# Mutating a minibinder against a DinB family protein

A tryptophan sits in a loop of a DinB family protein from an Anaerolineales bacterium, close to a cluster of histidines on neighboring helices. This site is the target of a helical minibinder of 87 residues.

Target sequence: MSTPLVEIRQALMVSQAEFLALLARFQPETLHQQIDNEPWTPAVILLHMCEAREHYTADVGRLLASDFKARVGRATDDPQRMTEIAAAATGVATAEQIEGRLRDSFARMMRVLDGVQEADLDRPVTLARPGFEDLRLAGFIGRFLVGHHQMHVNQLTALTD

Starting binder: MSEEKELLLNILYLLFRAFSYEFNQAKTTEEKVEVVNKYLEIVREVVPPSAFKKFEKNMKKQIGMDLDELPVVFFLFYLKVKSKLEQ

Nothing here is measured in a lab: the structures and each mutation's effect are computed predictions. Every mutant is built on the working design, meaning the best binder so far.

## E69Y

Can tyrosine stand in for E69? This binder loop glutamate rests against target W40 and H48, hydrogen bonds to H48, H148 and H152, and forms a salt bridge with R81.

The modelled interaction gets much weaker, and the mutant has no reliable placement on the target. A bulky, neutral ring probably cannot satisfy the polar groups that surround the carboxylate.

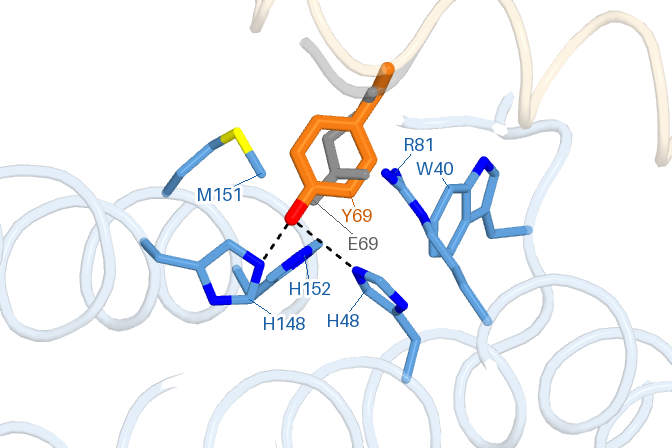
E69Y among target W40, H48, R81, H148 and H152, with the old side chain gray, the new one orange and target residues blue. Dashes in these pictures mark polar contacts in a single prediction; only those that persist from model to model count as bonds in the text.

## E69R

What about arginine at the same position, facing the target's histidines and R81?

Predicted binding falls sharply, leaving the binder's position uncertain. Arginine would bring positive charge next to R81, and together with the tyrosine result this suggests a need for a compact acid.

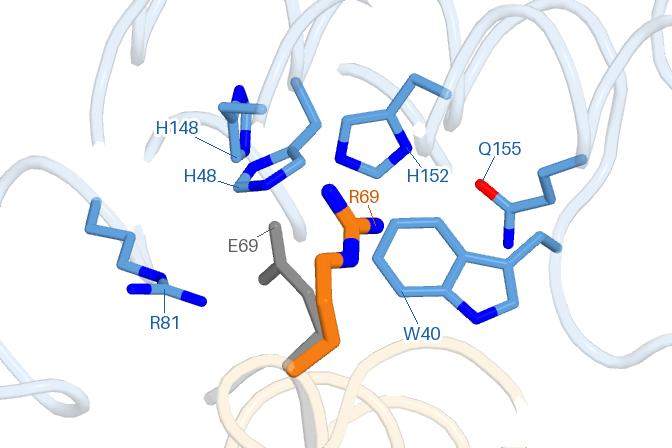
E69R overlaid on the earlier pose, beside target H48, R81, H148 and H152.

## N24S, K61S and P71T

How do small hydroxyl side chains fare across the interface? Binder N24 in helix 1 hydrogen bonds to target T76, K61 in helix 3 pairs with E38, and P71 in helix 4 leans on T76.

The modelled interaction is far weaker, with no dependable arrangement. The serines may be too short to reach the old partners, but no single mutation can be blamed.

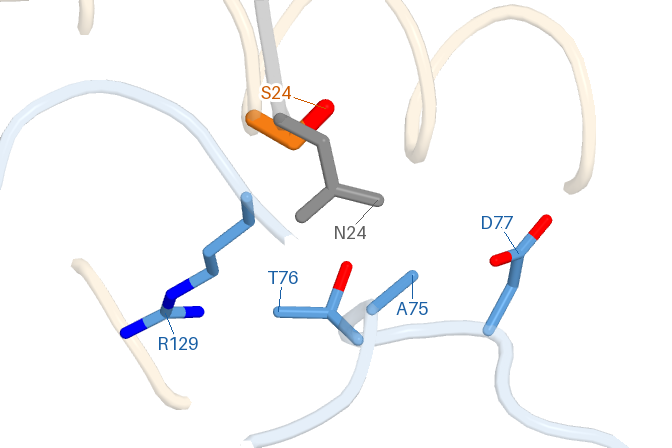
N24S near target A75, T76, D77 and R129.

## Q62D, D66S and L76Y

What happens when the surroundings of target W40 change? Binder Q62 in helix 3 hydrogen bonds to it, loop residue D66 touches M151, and L76 in helix 4 nestles among P39, W40, V44 and I85.

This mutant loses much of its predicted binding and cannot be placed with confidence. Tyrosine might crowd the leucine's niche, though either other mutation could contribute.

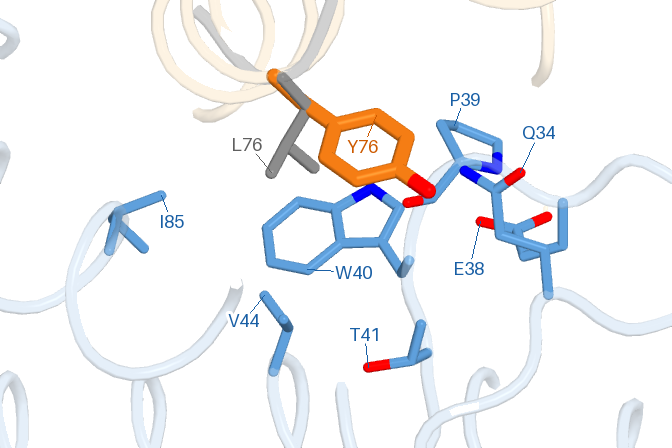
L76Y overlaid on the earlier pose, among target P39, W40, V44 and I85.

## F16P

Can proline replace F16, which lies against target M82 from the binder's first helix?

A much weaker modelled interaction results, without a clear binding geometry. Proline removes the aromatic surface and tends to disrupt helices, and either effect could be responsible.

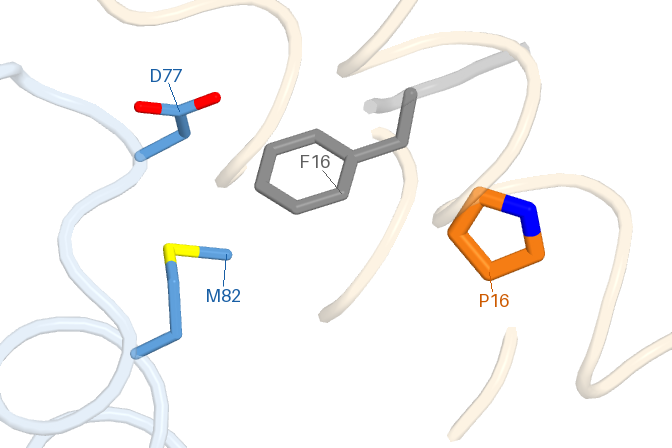
F16P beside target D77 and M82.

## D66N, E69Y and F75T

Does E69Y behave differently in company? Besides the glutamate at the histidines, this mutant replaces binder D66, next to target M151, and F75 in helix 4, which covers M82, I85 and A86.

Again the modelled interaction weakens greatly and the placement is unreliable. E69Y does that alone, so little can be learned about its companions.

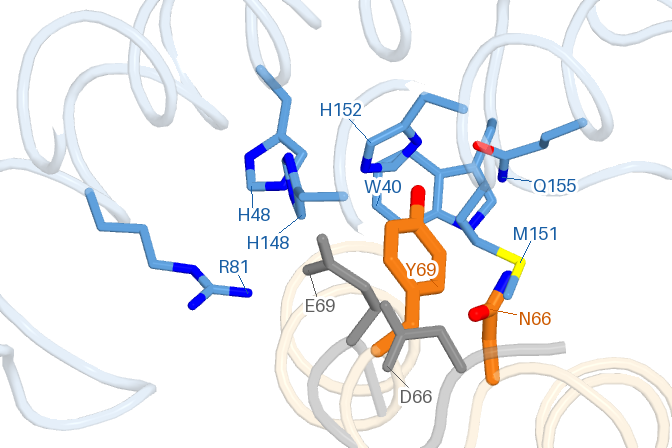
E69Y and D66N overlaid on the earlier pose, near target H48, R81, H148, M151 and H152.

## K61R

Is one positive side chain as good as another? Binder K61 reaches from helix 3 to form a salt bridge with target E38.

Arginine makes the modelled interaction far weaker. The charge is unchanged, and with no trustworthy structure for the complex, the contacts offer no explanation.

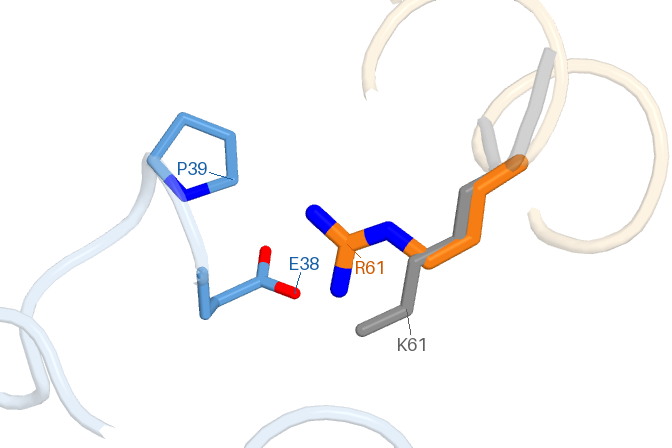
K61R overlaid on the earlier pose, by target E38 and P39.

## V72I

What does an extra carbon do at V72, where the binder's helix 4 meets target W40 and I85?

The modelled interaction gets much stronger, and V72I enters the working design. Isoleucine keeps the valine's contacts and also reaches target H48 and R81. It probably fills spare room beside the residues that hold binder E69, while retaining valine's branched, nonpolar character.

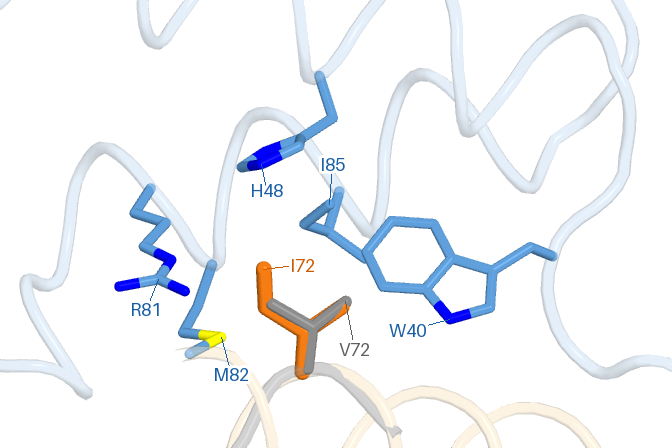
V72I among target W40, H48, R81, M82 and I85.

## D68Q

Can a neutral amide do the job of D68? This binder loop aspartate forms salt bridges with target R129 and R143.

Predicted binding drops steeply, and no convincing pose emerges. Glutamine can hydrogen bond but cannot balance the arginines' charge, which is the likely cost.

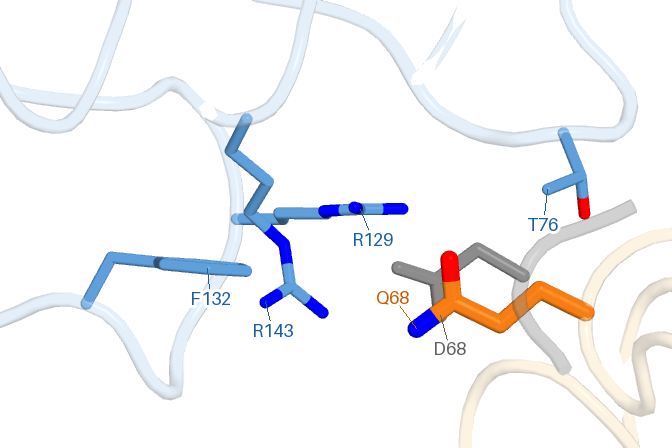
D68Q with target T76, R129, F132 and R143.

## V73L

How does leucine fare at V73, another helix 4 valine resting on target W40?

The modelled interaction becomes much weaker. Leucine touches target P39 instead of W40, suggesting that its longer, differently branched shape fits poorly against the tryptophan.

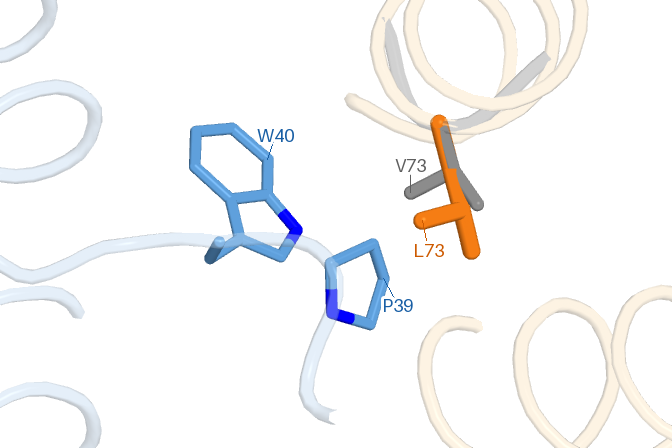
V73L beside target P39 and W40.

## K27R

What does arginine do at K27, a binder loop lysine lying against target P130?

It strengthens the modelled interaction and joins V72I in the working design. R27 still touches P130 and adds a salt bridge to target E133, a plausible source of the gain. Elsewhere, binder N24 gains a hydrogen bond to target D77, while binder K32 comes near the similarly charged target R129.

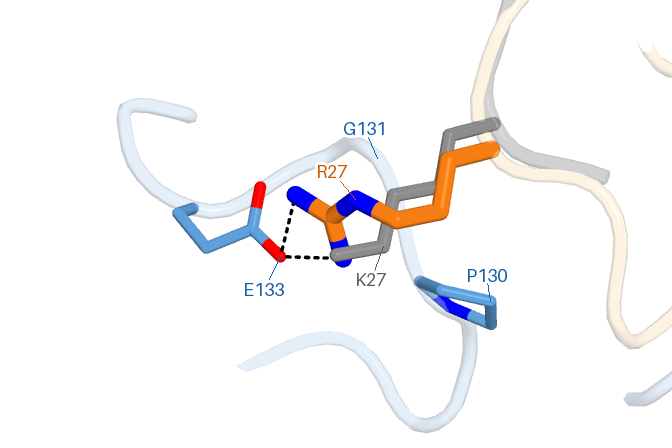
K27R with target P130, G131 and E133.

## S83K

Does a positive charge matter at S83, a helix 4 serine with no consistent target contact?

The modelled interaction stays about the same, so serine remains. Lysine finds no steady partner either. Binder D68 loses a backbone hydrogen bond to target R81, and binder K80 its packing against Q34, apparently at little cost.

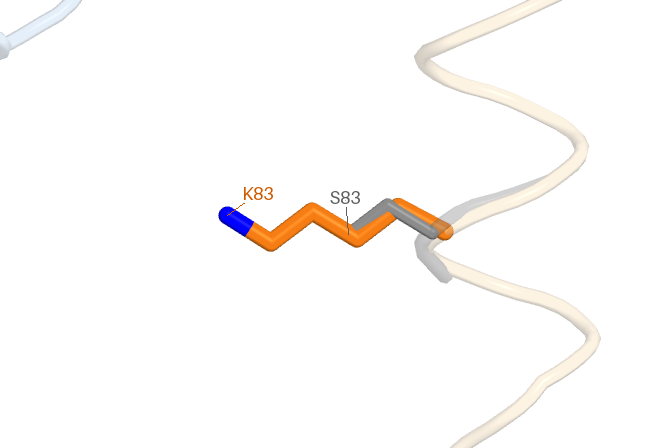
S83K, with no target residue near enough to draw.

## F16Y, T29A and M65R

What comes of mutating helices 1, 2 and 3 together? Binder F16 touches target M82, T29 has no steady partner, and M65 lies against M151 and Q155.

Predicted binding hardly moves, and none of these is kept. Y16 only grazes M82, A29 stays uninvolved, and R65 keeps methionine's contacts while adding a salt bridge to target E38. Binder I72 now reaches M82, N24 loses hydrogen bonds to T76 and D77, and K32 is no longer close to R129. Gains and losses may cancel.

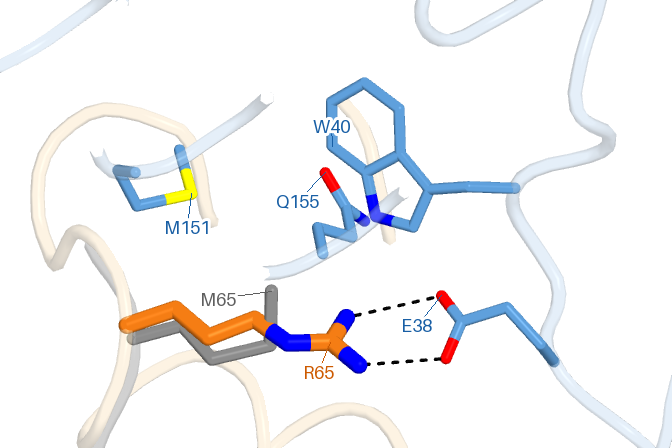
M65R from the combined mutant, near target E38, W40, M151 and Q155.

## M65R

What does M65R do alone, replacing the methionine that touches target M151 and Q155?

The modelled interaction is essentially unchanged, and the working design keeps methionine. Arginine pairs with target E38 and stays against Q155 but leaves M151, perhaps an even trade.

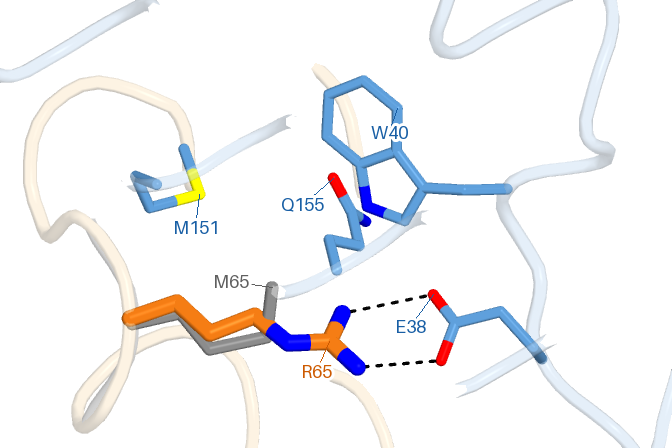
M65R alone, near target E38, W40, M151 and Q155.

## K61Q, M65R and P71T

And M65R with different companions? Here binder K61, paired with target E38, and P71, resting on T76, change along with the methionine beside M151 and Q155.

The modelled interaction gets stronger, and all three mutations are carried forward. R65 takes over the salt bridge to E38, which Q61 only brushes. T71 stays against T76 and hydrogen bonds to its backbone and side chain, and to R81. Binder E69's original salt bridge to R81 reappears, while Q62 loses its bond to W40 and L76 its contact with P39.

Threonine's hydroxyl offers bonding that proline cannot, and removing K61 may leave E38 free for R65. Neither idea is tested in isolation, and P71T also appears in the much weaker mutant with N24S and K61S, so the credit belongs to the combination.

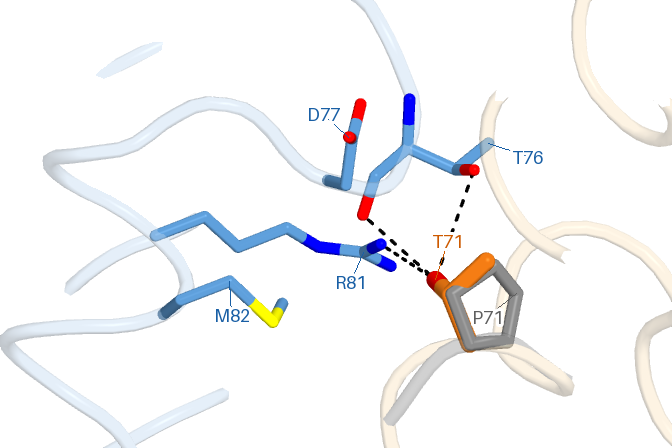
P71T among target T76, D77, R81 and M82.

## N58Q

Does a longer amide change anything at N58, where the binder's helix 3 meets target P39?

Computed binding holds level, so N58 stays. Glutamine also rests on P39, probably doing the same job. Binder Q61 gains a hydrogen bond to target E38 and L76 touches P39 again, without evident benefit.

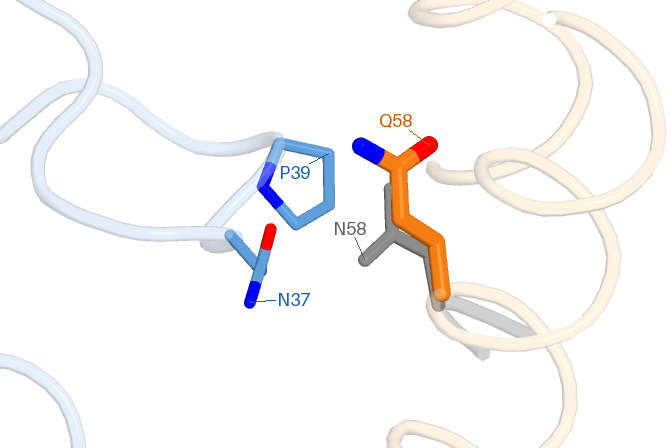
N58Q beside target N37 and P39.

## N10D

What about an acid at N10, a helix 1 position with no regular target partner?

There is little difference in the modelled interaction, and the mutation is left out. Aspartate makes no lasting contact either, which likely explains the result.

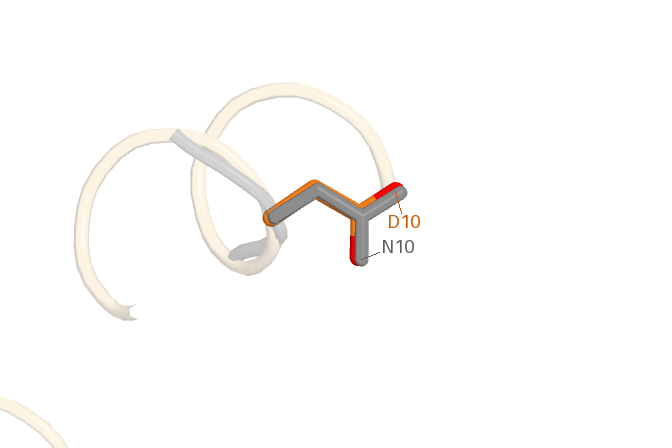
N10D, with no target residue within drawing distance.

## S20A, N58Q and F75Y

What if N58Q comes with one hydroxyl removed and another added? Binder S20 in helix 1 touches target D77, N58 meets P39, and F75 spans M82, I85 and A86.

The modelled interaction is about as strong as before, so the working design stands. A20 still touches D77, and Q58 keeps P39 while hydrogen bonding to the backbone of target N37. Y75 holds M82 and I85 but loses A86. The Q61 and L76 contacts seen with N58Q alone return. These small shifts may offset one another.

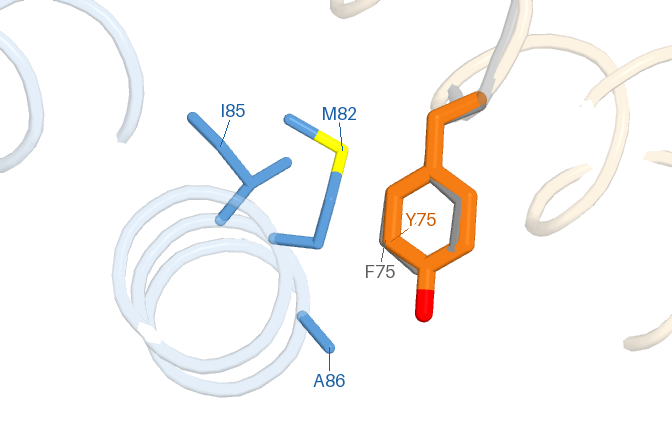
F75Y against target M82, I85 and A86.

## The resulting binder

The best design carries K27R, K61Q, M65R, P71T and V72I. Its interface is confidently predicted, and its modelled interaction is much stronger than the starting binder's.

Final sequence: MSEEKELLLNILYLLFRAFSYEFNQARTTEEKVEVVNKYLEIVREVVPPSAFKKFEKNMKQQIGRDLDELTIVFFLFYLKVKSKLEQ

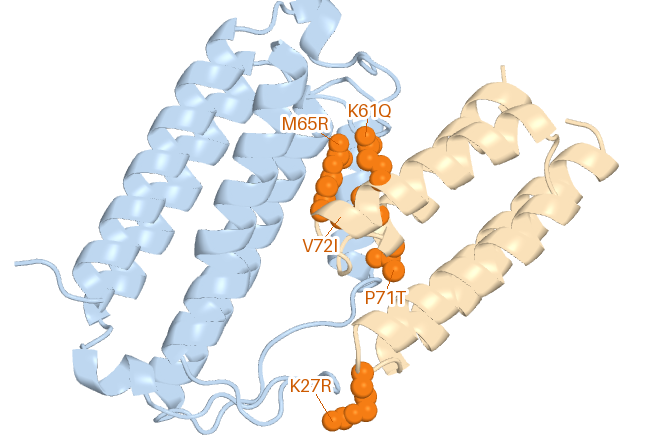
The final complex, with the target pale blue, the binder pale orange and side chains that differ from the start as orange spheres.

## What this target wants from a binder

The predictions favor an acidic binder loop, with glutamate at 69 for target H48, H148, H152 and R81, and aspartate at 68 for R129 and R143. Beside it, they favor a closely fitted nonpolar face on helix 4: isoleucine at 72, the clearest single gain, and valine at 73 against target W40. Binder F75 and L76 extend that face over target I85, though neither is mutated alone.

Around this core, the predictions favor arginine at 27 for target E133, plus the combination of glutamine at 61, arginine at 65 for E38, and threonine at 71 for T76 and R81.

They disfavor tyrosine or arginine at 69, glutamine at 68, leucine at 73, proline at 16 and arginine at 61. Charges added at binder positions 10 and 83, which lack steady target contacts, make little difference. Even conservative swaps need judging by location, since an extra carbon or a change from lysine to arginine strengthens predicted binding at one position and greatly weakens it at another.